Reading side-chain swaps in a minibinder against a bacterial ADP-ribosylglycohydrolase

The binder covers a helical patch, with its neighbouring loops, on a bacterial ADP-ribosylglycohydrolase. This surface offers a threonine hydroxyl, a nonpolar leucine and positively charged arginines. All structures and binding changes described here are a computer model's predictions, not experimental observations.

Target sequence: MGVSCYTVSVIKKERCCSYDRSGNRRYRGPRFEFCGIKTKHFDLLDPNCFFTDDTVMTAAVAKALMALGKEIISKPAENRLKIETALISQMRSFGKKYPNAGYGTRFSLWLRAKQPKPYGSFGNGSAMRVSPCALAANSIQNALELAEISASVTHNHPEGVKGAKAVAAAVYLARHGSSKAQIKEFIESYFYKFDFTLAKIRPGYSFNETCQGSVPEAIEAFLESTSFEDALRNAVSLGGDSDTIAAITGSIAFAFFDRDPSSRLGDAVLIRRAQYCLTPELRKIVRDFEEFIKE

Starting sequence of the 82-residue binder: MASSKLKKPLSPAQRKFVKKVLRDYPGGLSKSDVELLEEVLDVYKDEMPKLAKYFEEVRKKHPNLSLEQTLLKAMNKVWEED

Co-folded model of the target and the binder:
Amino acid sequence: MGVSCYTVSVIKKERCCSYDRSGNRRYRGPRFEFCGIKTKHFDLLDPNCFFTDDTVMTAAVAKALMALGKEIISKPAENRLKIETALISQMRSFGKKYPNAGYGTRFSLWLRAKQPKPYGSFGNGSAMRVSPCALAANSIQNALELAEISASVTHNHPEGVKGAKAVAAAVYLARHGSSKAQIKEFIESYFYKFDFTLAKIRPGYSFNETCQGSVPEAIEAFLESTSFEDALRNAVSLGGDSDTIAAITGSIAFAFFDRDPSSRLGDAVLIRRAQYCLTPELRKIVRDFEEFIKE
Amino acid sequence: MASSKLKKPLSPAQRKFVKKVLRDYPGGLSKSDVELLEEVLDVYKDEMPKLAKYFEEVRKKHPNLSLEQTLLKAMNKVWEED
């Protein structure tokens, strides 16, 4: 599964604090961003299926990679301009097709600019859309290079690139049979330390849109999980920017747990509900990308 | 000014919009608000009347929103018409 749409579409979202404080309220139903649920005991399935900017932009990245093809994306140094151009074109096209998906303000301006240029962001928007880069990659180095390019067209701050690369590494390793201990060791060697637990940070964790303030927590939510559903519950239970945290966590967890056929049977209802929440166009992209990455 | 994007003279439509923003937010604009407004003026230079219309609509419906929140909602309405 190449896109994080499952994680956003099936998570029941409530916005007690952000509902009153957010200028971007309720185009798409409740979210857990500000006052957040601080437990794992809540109704996960959302009867009002919604997708947000993380789903739309993940699909746009997947579409760009499919259009470029395996040969081009396997050689990112030689093809950097082609890859950047396809990513920019698809993200801007999808932004126009889905204008109410909840884009951040700077990203909204980037989508409309006559000549879009990176704007030095270290927001977690780079990390939330990166999973197709890891899933389509033929090596860890290829995943890291594609992640860097996909972040750099908007979120070119070193922390924005670092967050995208860390998530891509986790997704790639998860897809390719690494244990959680191996994933943790790799991320700690190159990106972030995990000298905390969810239990210790949950009471004090608050809304944080930065890569450095959310990506480590999203990865830890996966590391402590026992299933795809448990990973999503871990992510949401932190509160804060729970849509984006859950999207990041879900991309890693799906790649990891989908390796086990018994996990697929246990997650079938969740996966089916996520697919039914998508538009026909987004659903086709998910199917086509799943075929694209079979190799 | 923190951004060089607005070194050109503002058009009449852009000046009218800036005057409206300053009137609607009389406590002043933060440095980040000024930078945001400058970028919005540049990006929407050919659509200023439409943006101004939706800015006014959002202000009427949600008068307590920040400048950033109001601009974001107005920009989204411009996209919905395109």

The binder's second and fourth helices face the target, mainly around its T105, L109 and R112. Every swap is in the binder, and each mutant is built from and compared with the template, meaning the best design so far.

What does E68A, in the fourth helix, do? It is predicted to diminish binding. The glutamate rests against target T105 and hydrogen-bonds to it, while the alanine mutant cannot be placed reliably on the target. Losing the side chain's hydrogen-bond acceptor is a likely cause, and E68 stays.

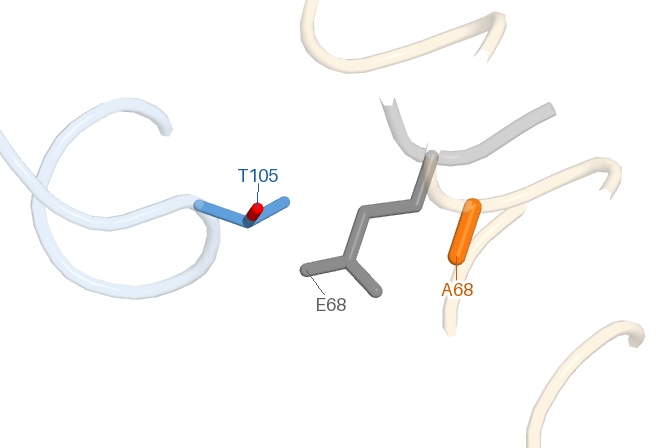
E68A beside target T105, with the old side chain gray, the new one orange and target residues blue. These views use one predicted model apiece and draw its polar contacts as dashes; the text counts only contacts that most of the models share.

How does L36V+E39D+L65V fare? It is predicted to be harmless but no improvement, so the template stands. In the second helix, L36 lies against target T105, while E39 forms a salt bridge with target R106 and touches L109. Their shorter replacements only graze that surface, and loop position 65 loses a faint contact with target G23. Together, these contacts seem dispensable here.

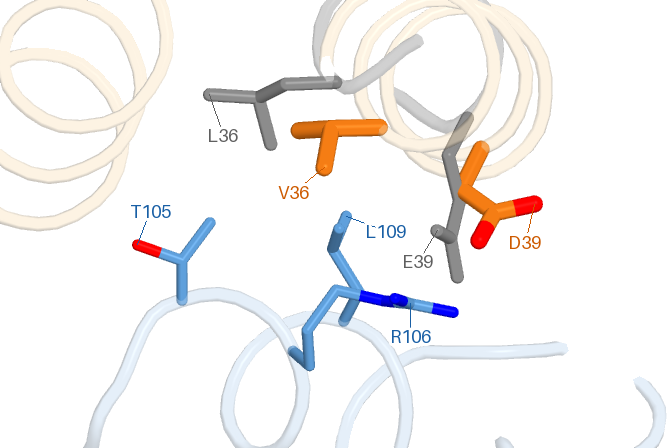
L36V and E39D with target T105, R106 and L109.

What follows from V40A+N76L? This is a predicted gain, and the mutant becomes the template. Alanine in the second helix largely withdraws from target L109, while leucine in the fourth only brushes target P99 and N100, as asparagine does. The binder shifts, and its W79 trades contact with target Y103 for K96. The new seating may explain the gain, but neither swap can be credited alone.

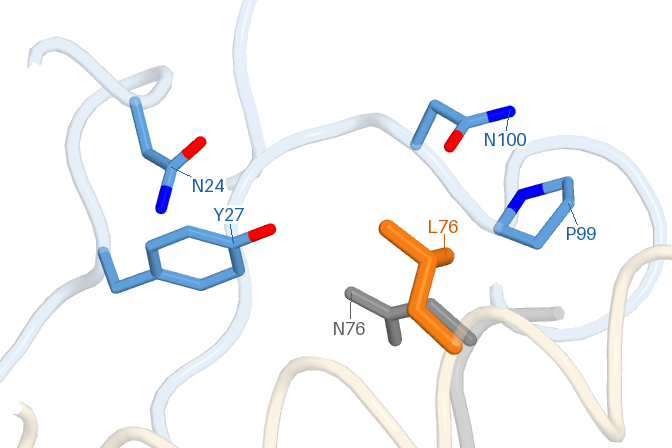
N76L with target N24, Y27, P99 and N100.

What is the effect of V43A+E47A+L76F? It is expected to hurt badly, and none of these swaps is kept. In the template, V43 on the second helix nestles against target L109, R112 and A113, loop residue E47 pairs with that arginine's charge, and L76 skims target P99 and N100. The mutant has no dependable bound arrangement. Lost packing, a lost salt bridge or added aromatic bulk could each be responsible.

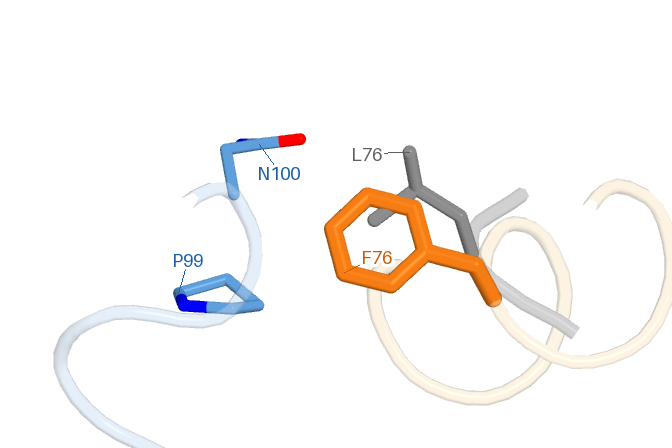
L76F, laid onto the template's pose, with target P99 and N100.

How does D33E, in the second helix, compare? It is a far poorer predicted binder and is dropped. D33 has no consistent contact with the target, yet adding a methylene while keeping the charge leaves the binder's placement uncertain. The contacts do not explain this result.

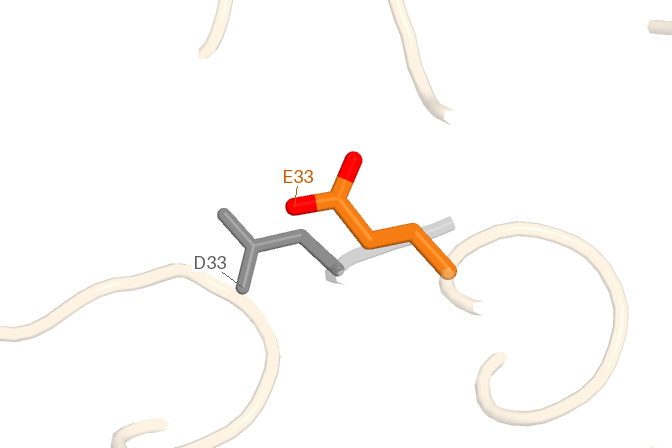
D33E, with no target residue near enough to draw.

What happens with L72N, in the fourth helix? It is predicted to boost binding and joins the template. Leucine simply leans on target T105. Asparagine keeps that contact and hydrogen-bonds to both T105 and the backbone of target Y103, while binder L36 gains contact with target R106. An amide can donate and accept hydrogen bonds, so it probably suits this polar spot better than a hydrocarbon of similar size.

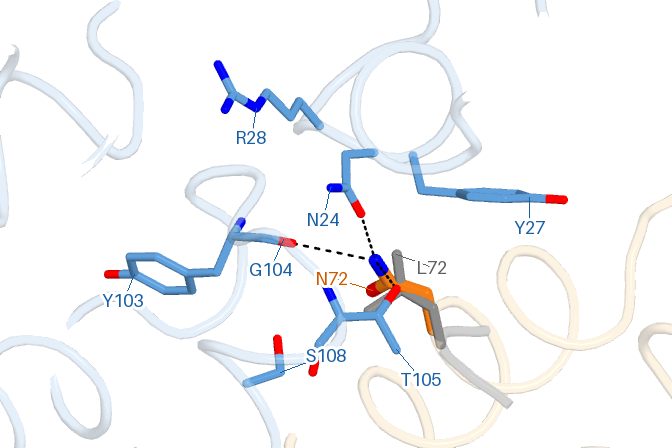
L72N among target residues including Y103, G104, T105 and S108.

What does E68D bring? It is expected to help, and it is carried forward. The binder shifts, and aspartate retains glutamate's packing and hydrogen bonding with target T105 while adding a backbone hydrogen bond to it. The shorter side chain may let the helix settle closer while preserving the carboxylate that alanine lacks.

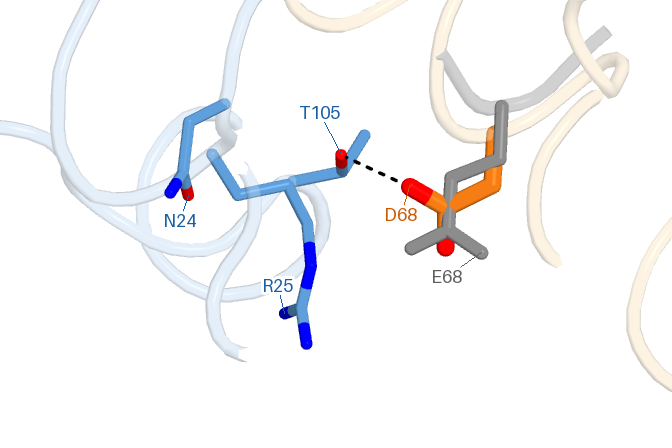
E68D with target N24, R25 and T105.

How does the design respond to V43Y? The result is a large predicted loss, so valine stays. Valine fits against target L109, R112 and A113, whereas the tyrosine mutant finds no convincing position on the target. The ring may be too bulky for that space.

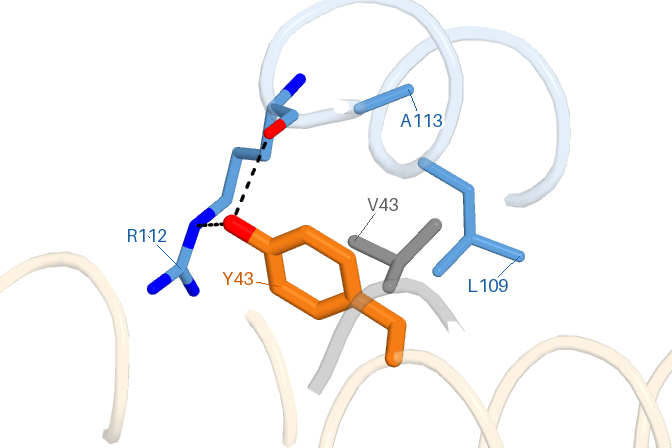
V43Y with target L109, R112 and A113.

What about E39S? Predicted binding is essentially unchanged, and the swap is not adopted. Serine gives up the salt bridge to target R106 and scarcely reaches target L109. As with the mutant containing E39D, this suggests that the charge pair adds little, perhaps because water competes well for both partners.

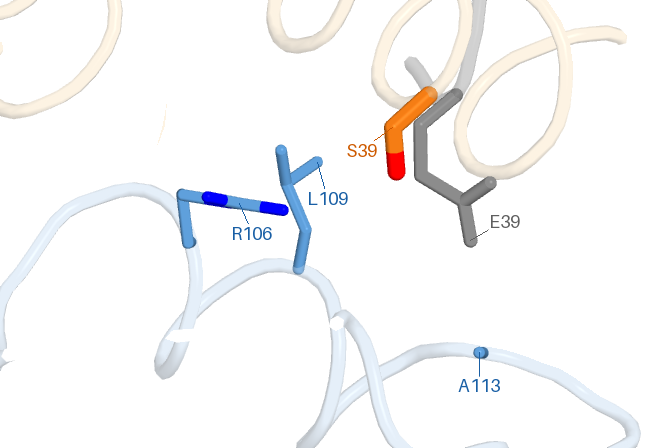
E39S with target R106, L109 and A113.

Where does D33E+M75A leave the design? It is predicted to be very harmful and is discarded. M75, in the fourth helix, lies across target T105 and L109, and the mutant yields no trustworthy complex. Lost methionine packing could matter, but D33E alone brings a large predicted loss on an earlier template, so the cost of M75A is unknown.

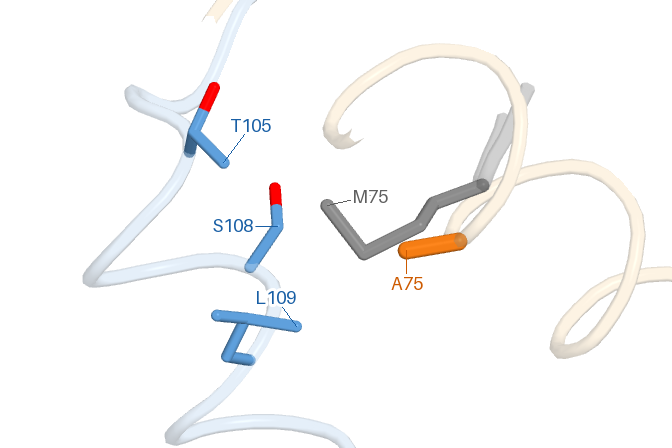
M75A with target T105, S108 and L109.

What comes of E39T+F55Y+E80N? The mutant is a better predicted binder and becomes the template. T39 gives up the salt bridge to target R106 but stays against L109, plausibly through the methyl group that serine lacks. In the fourth helix, N80 turns a glancing contact with target N100 into a hydrogen bond. Position 55, in the third helix, has no lasting target contact with either ring. The swaps' separate contributions cannot be told apart.

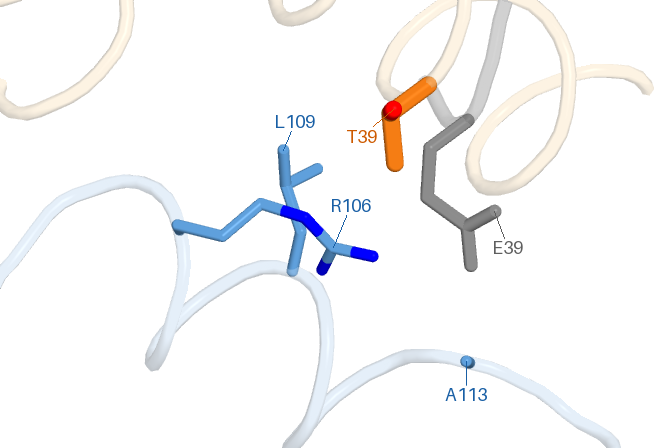
E39T with target R106, L109 and A113.

How does V43E turn out? It is expected to hurt greatly and is not kept. Valine's contacts with target L109, R112 and A113 give way to an uncertain placement. Despite the nearby arginine, a carboxylate probably fits poorly here, since it would have to shed water to lie against largely nonpolar atoms.

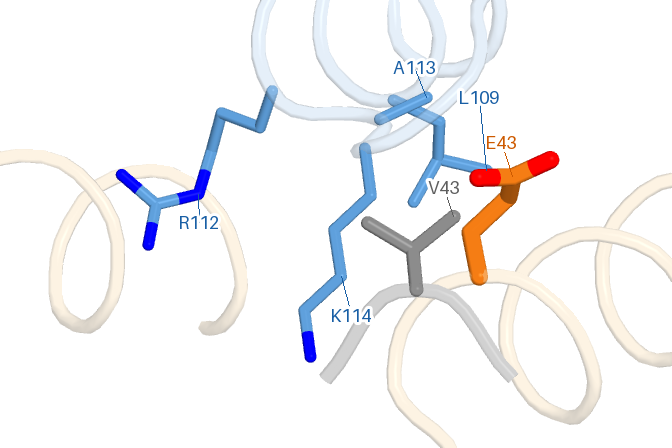
V43E with target L109, R112, A113 and K114.

What does V43Y do on the current template? It is again predicted to diminish binding sharply, and valine remains. This time tyrosine keeps valine's partners, target L109, R112 and A113, and even hydrogen-bonds to the R112 backbone. However, the binder moves: its Y44 loses contact with target L109 and R112, and its E47 loses the salt bridge to R112. The larger ring seems to gain a local bond at its neighbours' expense.

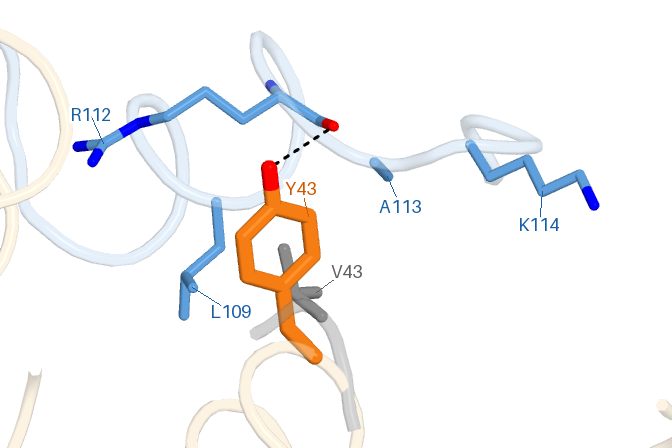
V43Y with target L109, R112, A113 and K114.

What results from D82E, at the binder's C-terminus? It is predicted to be neutral, and the template keeps D82. Both acids form a salt bridge with target R112, so the end of the chain can probably absorb the extra length.

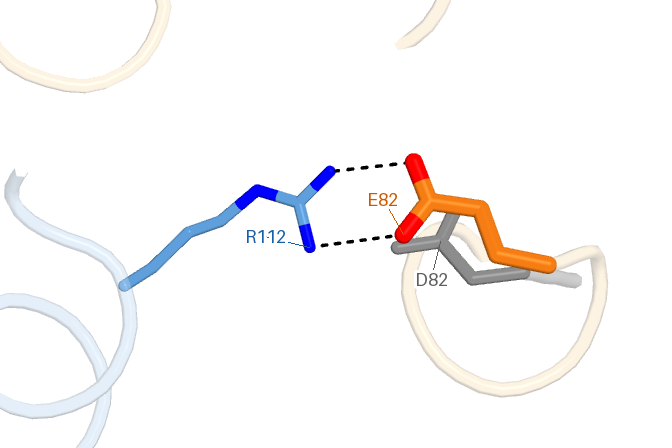
D82E with target R112.

How does Y44E+D82L perform? It is a predicted loss, and neither swap is retained. In the second helix, Y44 lies against target L109 and R112, and glutamate replaces this packing with a salt bridge to the arginine. Leucine at 82 cannot keep aspartate's bridge and hardly meets R112. Binder E47 also loses its bridge, while binder M75 and L76 lose contact with target T105 and N100, respectively. The new charge pair apparently cannot repay these losses, though neither swap can be singled out.

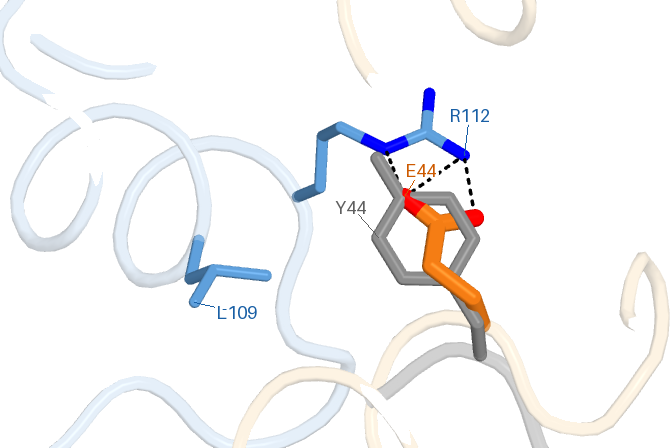
Y44E with target L109 and R112.

What is the outcome of N72S? It is predicted to be harmful, so asparagine stays. Serine still touches target T105 but lacks asparagine's hydrogen bonds to it and to the backbone of target Y103. Taken with the leucine comparison, this suggests that the position needs both polarity and the amide's reach.

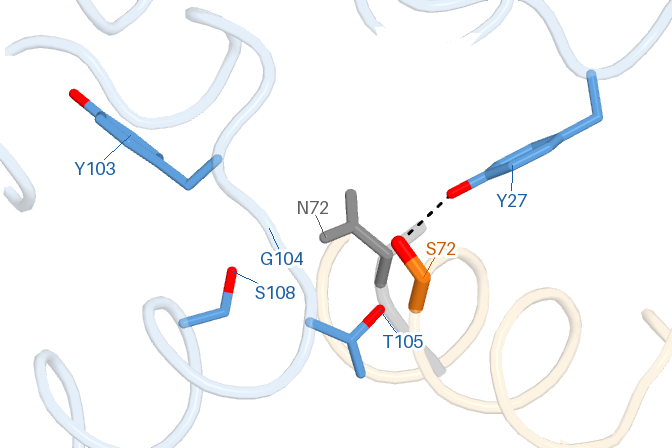
N72S with target Y27, Y103, G104, T105 and S108.

The best design overall carries E39T+V40A+F55Y+E68D+L72N+N76L+E80N and is a far better predicted binder than the starting design.

Final sequence: MASSKLKKPLSPAQRKFVKKVLRDYPGGLSKSDVELLETALDVYKDEMPKLAKYYEEVRKKHPNLSLDQTLNKAMLKVWNED

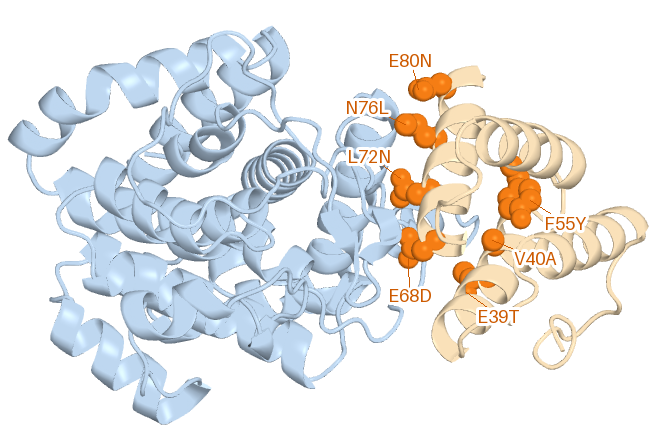
The final complex, with the target pale blue, the binder pale orange and side chains that differ from the start as orange spheres.

The predictions favor a binder that meets target T105 with short hydrogen-bonding side chains: aspartate at 68 and asparagine at 72, which also reaches the backbone of target Y103. Each is supported by a single swap. Around target L109, they favor compact, nonpolar valine at binder position 43, accompanied in the modelled complex by binder T39, Y44 and M75.

Target R112 is met by the binder's acidic E47 and D82 and its aromatic Y44 and W79, with either acid serving at 82. The tryptophan also spans target K96, P99 and L111, while binder L76 and N80 engage target N100. At the edges, binder D46 pairs with target K114, and binder L65 rests on target Y27. The individual worth of these contacts is less certain, and a salt bridge to target R106 appears optional.

The predictions argue against a bulky ring or an acid at binder position 43, alanine at 68, leucine or serine at 72, the combination Y44E+D82L and, for reasons the contacts do not reveal, glutamate at 33.